# Substitutions in a minibinder against a gamma carbonic anhydrase family protein

The target is a gamma carbonic anhydrase family protein.

Target sequence: MIRSYRGHTPQIPSSCYIDLSAQILGDVVLGERSSVWMNAVLRGDVNSIRVGSCSNVQDCAVLHGQRNLYPVIVGDWVTIGHNATVHGCVVEDMCVIGMGARVLNNSRIGEGCIIAAGSVVPEHTVVPPRTLWAGVPAKLRREITDKDRALIREYAQNYLDYVDIYMSNPPKEL

Starting binder sequence: SGEEEREEAARELRMLQNVLAYVRAYVARAREKVRETGSEDAVRALRARQENEREAERTLREHIAEQAAKQ

The two are predicted to dock like this:
């Protein structure tokens, strides 16, 4: 469901797949070919949400900003895994936010990073480009390899393929 | 091989040095934000960035010590 709020209407290109069960409210802008999946929530009510192109926000993920302080900014070719929380932070291009991970206010996830499934990136954390972080709290584990970069690209490409499939033959309500 | 291990250790050292430099740049930006605004939120952000810096320094120090122990 896509709704306006206090004079802000979500700006969503026709090339995006938005599931009927997704909730998108207010000051939200998506880039071309991005996708928002089942029961995901992009709530642009107290601050802005920006998602780049070719990015995916998977099932039950939540994007929400911090009033007056921290918008949500997600780059291009980013995968936001199932049930992840991206709150008031910046996720640069070519990142994977693993399923169930929590990225908290004023954190910055540099280009080409992996945040492992179930990890918690505390407030005000800076994650340098091309690194893998894991745990609660998340800690630097290693560099991103060429193989990792290929997998990150493949993960996002899989969702571009799913967009094509879903938009060509949309699920039917019963 | 010993050469492969030394090359890998050197790559990891450079990576950790780059991480520290990156974090230090963000500490500097946070100090500027405190100077500009003086807000409690800016101060909390600076403290967190400084903790990031201390962790990066510790990780680098531990790597150096670990490599020395292998000698």
């Amino acid at each position: 469901m896509i709704r306006s709020y206090r004079g802000h209407t979500p700006q969503i290109p026709s090339s995006c797949y938005i599931d009927l069960s997704a909730q998108i409210l207010g000051d939200v802008v998506l880039g071309e070919r991005s996708s928002v999946w089942m029961n995901a929530v992009l709530r642009g009510d107290v601050n802005s949400i920006r998602v780049g192109s070719c990015s995916n926000v998977q099932d039950c993920a939540v994007l929400h900003g911090q009033r007056n302080l921290y918008p949500v900014i997600v780059g291009d070719w980013v995968t936001i895994g199932h049930n992840a929380t991206v709150h008031g932070c910046v996720v640069e291009d070519m990142c994977v936010i693993g399923m169930g991970a929590r990225v908290l206010n004023n954190s910055r996830i540099g280009e080409g990073c992996i945040i492992a499934a179930g990890s918690v990136v505390p407030e005000h954390t800076v994650v340098p480009p091309r690194t893998l972080w894991a745990g609660v709290p998340a800690k630097l584990r290693r560099e991103i390899t060429d193989k990792d970069r290929a997998l990150i690209r493949e993960y996002a490409q899989n969702y571009l393929d799913y967009v094509d499939i879903y938009m060509s033959n949309p699920p039917k309500e019963l | 091989s010993g050469e492969e291990e030394r090359e890998e250790a050197a790559r990891e050292l450079r990576m950790l040095q780059n991480v520290l430099a990156y974090v230090r740049a963000y500490v500097a930006r946070a100090r500027e934000k405190v100077r500009e605004t003086g807000s409690e939120d800016a101060v909390r952000a600076l403290r967190a960035r400084q903790e990031n810096e201390r962790e990066a320094e510790r990780t680098l120090r531990e790597h150096i010590a670990e490599q020395a122990a292998k000698q």

All structures and binding outcomes here are computed predictions, not measurements.

1. What does Y22F do in the binder's first helix, where the tyrosine rests against target residues V126, P128 and P129? The candidate ranks far worse than the starting sequence, which remains the working design. The model cannot place the altered binder on the target with confidence. Phenylalanine keeps the ring and lacks only the hydroxyl, so that group appears to matter, although the tyrosine's contacts include no hydrogen bond that would explain why.

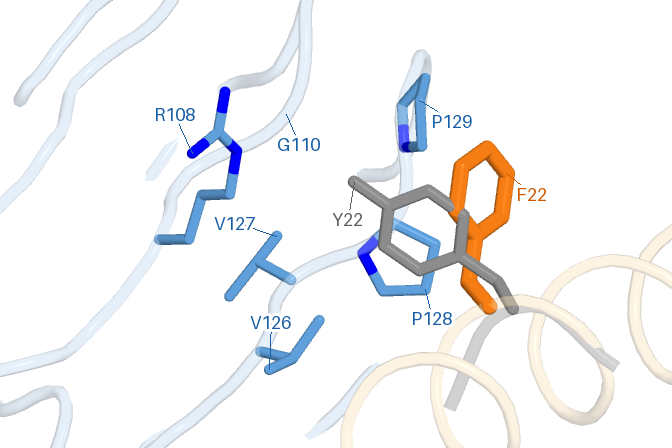
Y22F laid onto the earlier design's pose, with the old side chain gray, the new one orange, and target residues R108, G110, V126, V127, P128 and P129 blue. Throughout, dashed lines are the polar contacts of just the one model drawn; only those that persist from model to model count as bonds in the text.

2. How does Y26F fare, one turn along the helix, where the tyrosine lies against target R108 and V126 and hydrogen bonds to R108? It ranks about the same, and the working design keeps Y26. Phenylalanine gives up the hydrogen bond but still touches both target residues. This suggests that the ring's packing supplies most of what the position contributes.

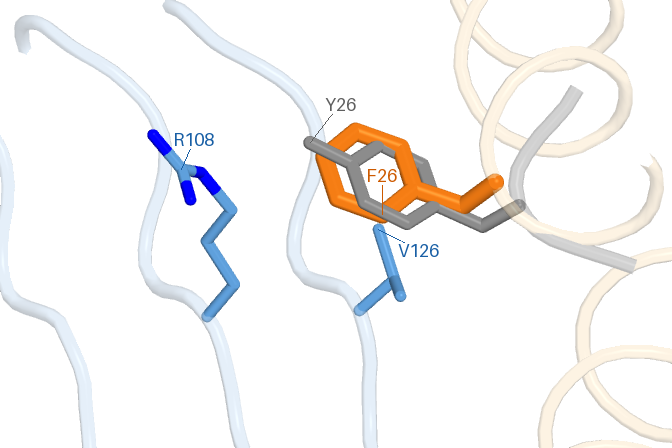
Y26F beside target residues R108 and V126.

3. In the binder's second helix, D41 touches target L69 and hydrogen bonds to target Y70, so what follows from D41E? The candidate is a better predicted binder and becomes the working design. Glutamate preserves both interactions and also packs against Y70. Its extra methylene probably lets it lie along the aromatic ring while the same acidic group holds the hydrogen bond.

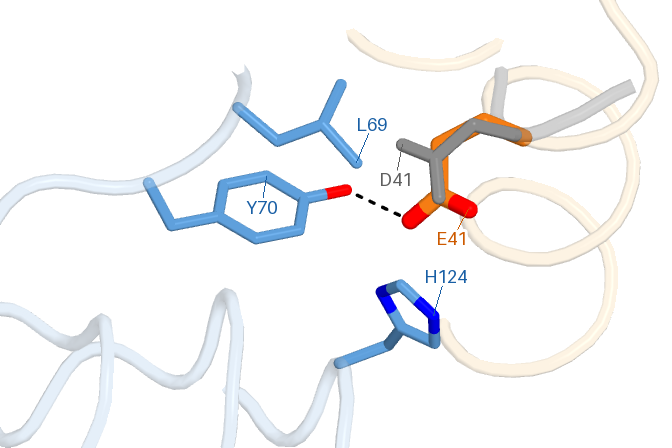
D41E with target residues L69, Y70 and H124.

4. What is the effect of E55V, which replaces a second-helix glutamate that leans on target K139 and forms a salt bridge with it? By the model, this candidate is far less likely to bind, and E55 stays. No reliable bound arrangement emerges. Valine cannot pair with the lysine's charge, and as a short, beta-branched residue it is also less suited to a helix. Either could contribute.

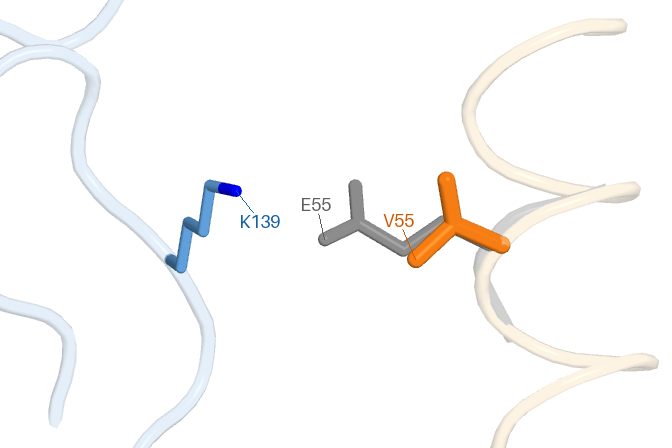
E55V near target residue K139.

5. How does E55A compare with the working design, whose glutamate pairs with target K139? It ranks far worse and is set aside. Alanine makes no lasting contact with the target. Since alanine suits helices well, poor helix formation is unlikely to explain both this result and the one with valine. The shared loss of glutamate's reach and charge is a more plausible cause.

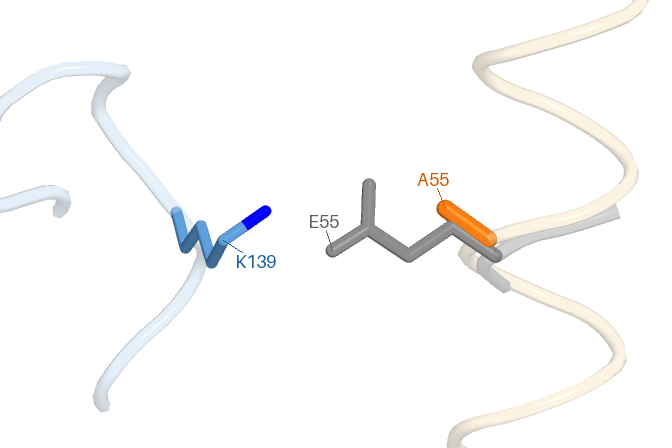
E55A near target residue K139.

6. What happens with V23A, at a first-helix valine that only grazes target P128? The result is a much poorer predicted binder, so the working design is unchanged. The model finds no convincing placement for it on the target. Such a light contact hardly accounts for so large a drop, but the valine's bulk may help fill the edge of the interface or support the neighboring binder residues Y22 and Y26.

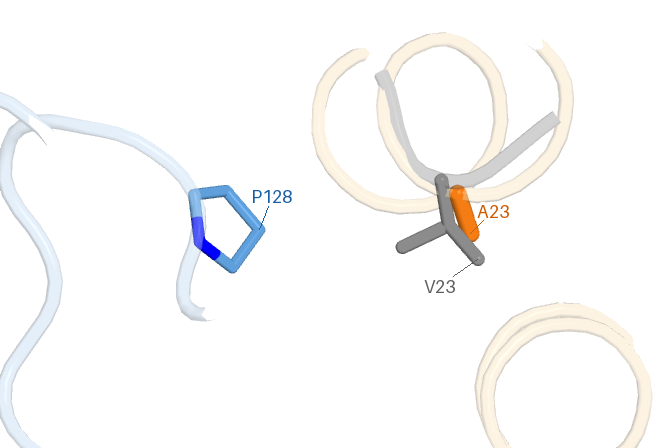
V23A beside target residue P128.

7. Binder R49, in the second helix, lies against target V126 and hydrogen bonds to the backbone of target N106, so what does R49S do? This candidate is predicted to bind worse and is not kept. Serine has no persistent target contact. Elsewhere, binder Y26 loses its hydrogen bond to target R108 and binder A45 loses contact with target H124, while binder N52 gains a hydrogen bond to the H124 backbone. The long arginine seems to help seat the surrounding interface.

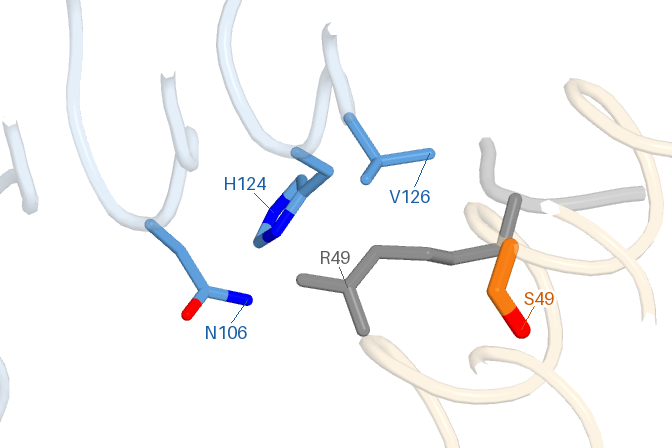
R49S with target residues N106, H124 and V126.

8. What comes of A45T, where the second-helix alanine sits against target H124? The candidate ranks worse, leaving A45 in place. Threonine forms a hydrogen bond to target N106, but the packing against H124 is gone. A small methyl group probably fits this spot more closely, and a new hydrogen bond need not repay the cost of taking polar groups out of water.

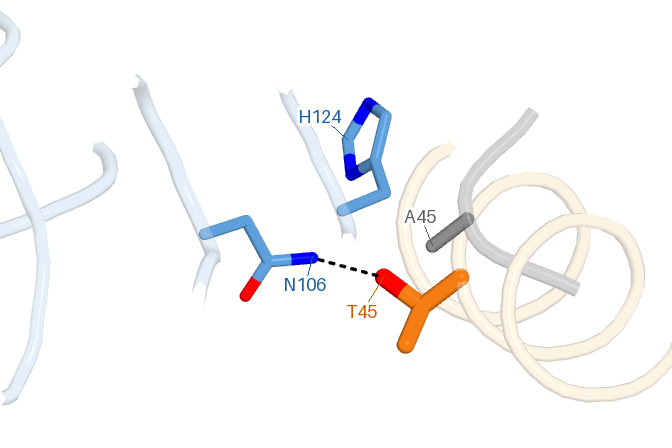
A45T with target residues N106 and H124.

9. How does the binder respond to Y22I, which replaces the ring lying across target V126, P128 and P129? It is predicted to bind far worse, and Y22 is retained. Its position on the target becomes uncertain. Isoleucine is hydrophobic but has neither a flat ring nor a hydroxyl. Taken with Y22F, this suggests that the site needs the whole tyrosine and that nonpolar bulk alone is insufficient.

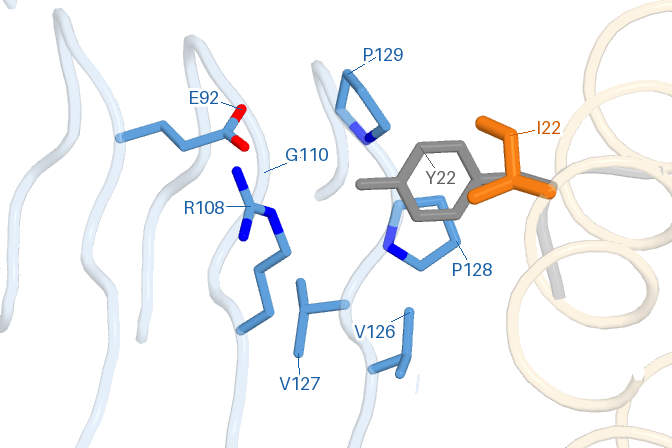
Y22I laid onto the earlier design's pose, among target residues including R108, V126, P128 and P129.

10. What does T59Q change, at a second-helix threonine with no regular contact with the target? The model makes this candidate more likely to bind, and T59Q joins D41E in the working design. Glutamine packs against target L140 and hydrogen bonds to its backbone, while binder M15 also gains contact with L140. The longer side chain apparently spans a gap that threonine cannot, bringing an amide to the target strand.

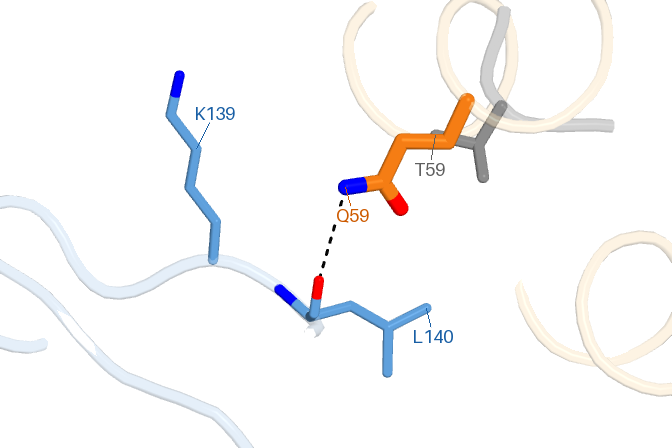
T59Q with target residues K139 and L140.

11. With binder E55 now only brushing target K139, how does E55D fare? It ranks far worse, so the glutamate remains. Aspartate does form a salt bridge with K139, which means the contacts do not explain the drop. Valine, alanine and aspartate are all shorter than glutamate, so length may matter here, and aspartate's weaker preference for helices may add a cost. Negative charge alone does not appear to be enough.

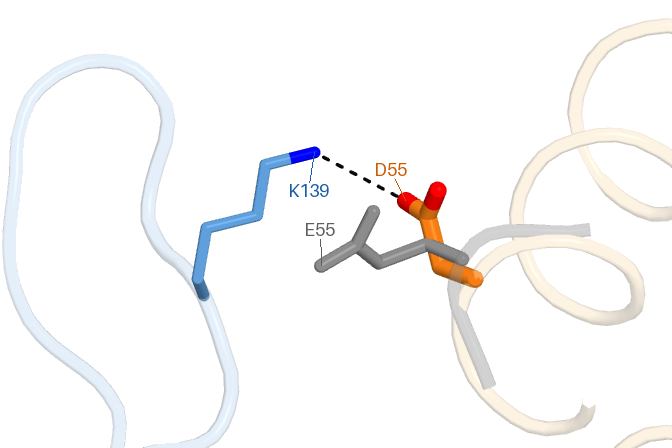
E55D beside target residue K139.

12. What is the result of R11P, at a first-helix arginine in faint contact with target E143? The candidate is a far poorer predicted binder and is dropped. Proline holds no steady contact with the target. Little direct interaction is lost, so the likelier cause lies in the binder's fold: proline lacks the backbone NH needed for helical hydrogen bonding and tends to kink a helix.

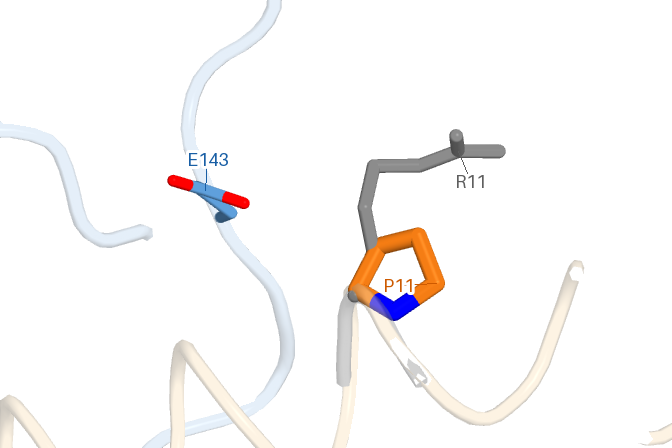
R11P near target residue E143.

13. Binder E41 packs against target L69 and Y70 and hydrogen bonds to Y70, so what happens with E41W? Binding is predicted to be far worse, and the working design keeps E41. The model does not settle on a trustworthy complex. The rigid indole may be too bulky beside this target loop, and it cannot accept a hydrogen bond as the carboxylates of aspartate and glutamate can.

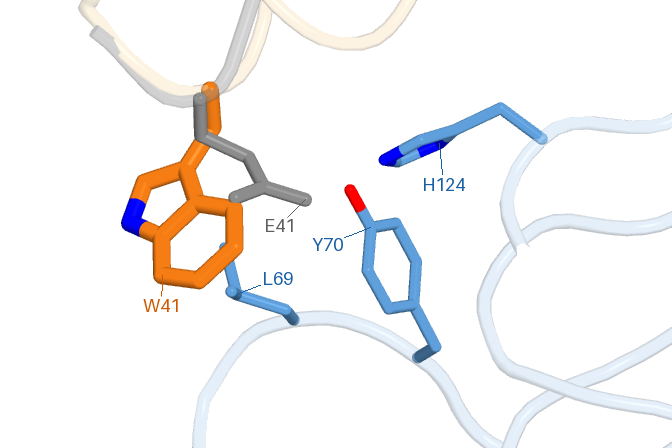
E41W with target residues L69, Y70 and H124.

14. How does R49Y perform, given that the arginine's contact in the current working design is with target V126? It ranks worse and is not carried forward. Tyrosine keeps the V126 contact, adds packing against target H124 and hydrogen bonds to target N106. These added interactions leave the decline unexplained. Arginine's charge or flexible length, which both serine and tyrosine lack, may be what counts.

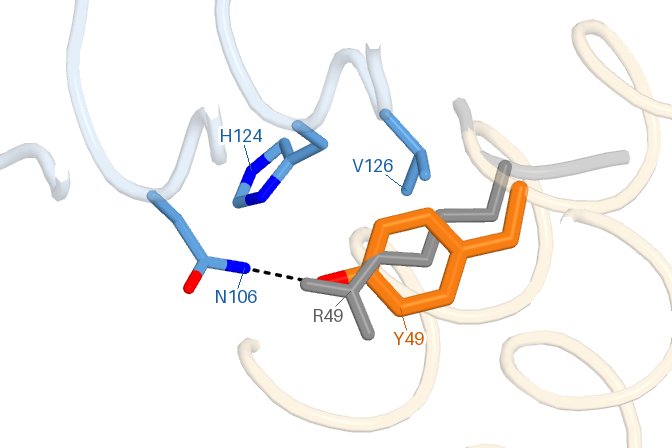
R49Y with target residues N106, H124 and V126.

15. What does E41F do in place of the glutamate that touches target L69 and Y70 and hydrogen bonds to the latter? This candidate is much less likely to bind, by the model, and E41 stays. Phenylalanine still meets L69 but loses both interactions with Y70. Across the residues tried at this position, the pattern suggests a preference for an acidic group that can engage Y70 over a large aromatic surface.

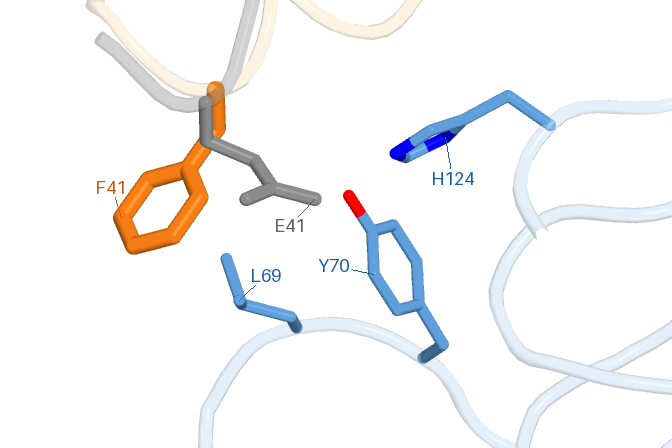
E41F with target residues L69, Y70 and H124.

16. What follows from V23I, where the valine makes only glancing contact with target V126 and P128? The candidate ranks better, and V23I enters the working design alongside D41E + T59Q. Isoleucine makes a definite packing contact with P128. Its one extra carbon probably closes a small gap against the proline ring, a reading that also fits the large loss with the smaller alanine.

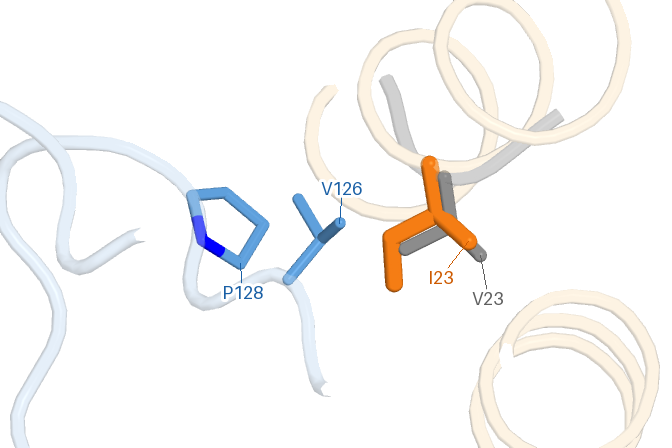
V23I with target residues V126 and P128.

17. With I23 in the binder, how does R49Y fare when the arginine both rests on target V126 and hydrogen bonds to the backbone of target N106? It again gives a poorer predicted binder, so R49 is kept. As before, tyrosine hydrogen bonds to N106 and lies against target H124 and V126, but binder I23 now loses its packing on target P128. The ring may shift how the helices sit, though that lost contact cannot explain the earlier result with V23.

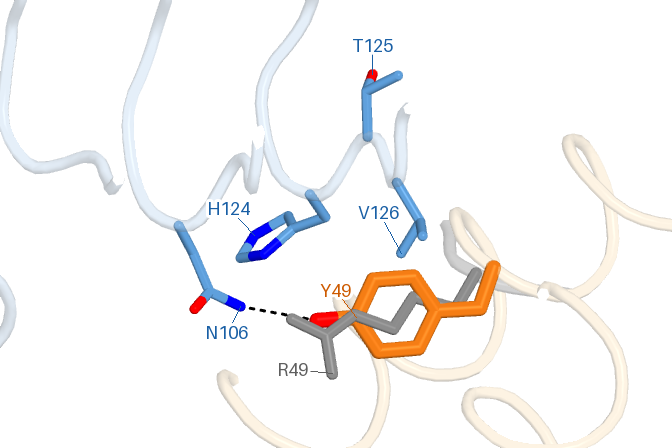
R49Y with target residues N106, H124, T125 and V126.

18. What is the effect of M15K, at a first-helix methionine lying against target L140 and E143? The candidate ranks far worse, and M15 stays. The model gives no dependable picture of the complex. Although lysine could in principle pair with E143, it would also bring a charge close to the nonpolar L140, where methionine's uncharged, flexible chain is probably the better fit.

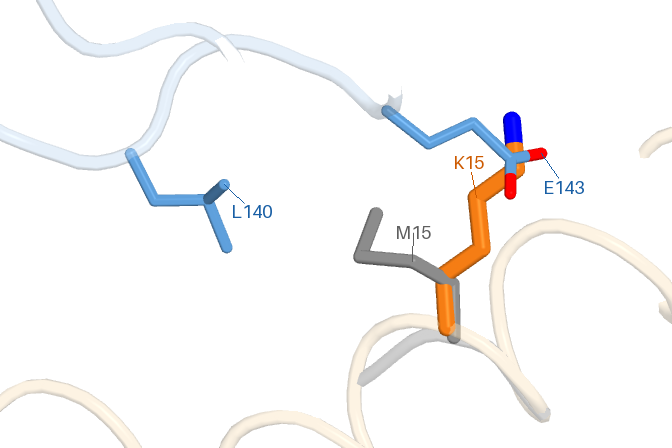
M15K laid onto the earlier design's pose, with target residues L140 and E143.

The best design overall carries D41E + T59Q + V23I. It ranks far better than the starting binder, and its interface is predicted with confidence.

Final binder sequence: SGEEEREEAARELRMLQNVLAYIRAYVARAREKVRETGSEEAVRALRARQENEREAERQLREHIAEQAAKQ

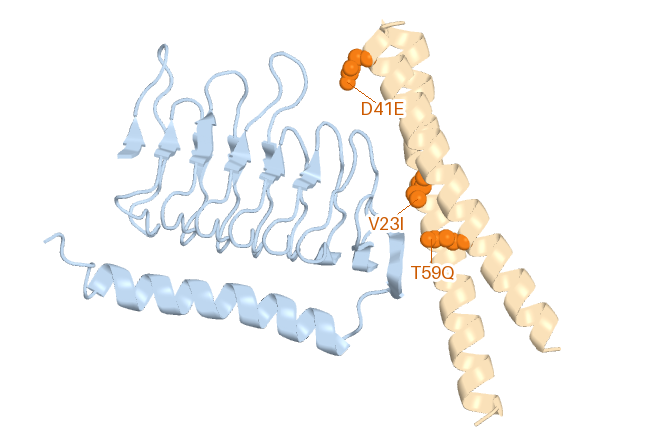
The whole final complex, with the target pale blue, the binder pale orange, and the side chains changed by D41E + T59Q + V23I as orange spheres.

The predictions favor a binder whose first helix covers the target loop around V126, P128 and P129 with aromatic and nonpolar side chains. That means tyrosine at binder position 22, isoleucine at 23 and a ring at 26, where tyrosine and phenylalanine serve about equally. On the same helix, methionine is preferred to lysine at 15, beside target L140 and E143. Binder V19 touches target P128 and L140, but no alternative to it is tested.

On the second helix, the predictions favor long polar side chains: glutamate at 41 for target L69 and Y70, arginine at 49 for target V126 and the N106 backbone, and glutamine at 59 for target L140 and its backbone. Glutamate is also preferred at 55, even though it has no firm target contact in the final model. Alanine suits position 45, against target H124. Binder A48 also meets H124 and binder N52 hydrogen bonds to the target backbone at V126, though neither is varied.

The changes to avoid, by the model, are shorter side chains at binder positions 23 and 55, phenylalanine or isoleucine at 22, large aromatics at 41, threonine at 45, serine or tyrosine at 49, lysine at 15 and proline at 11. The favored substitutions all lengthen a side chain modestly while preserving its chemical character. An added hydrogen bond or salt bridge does not by itself make a better predicted binder.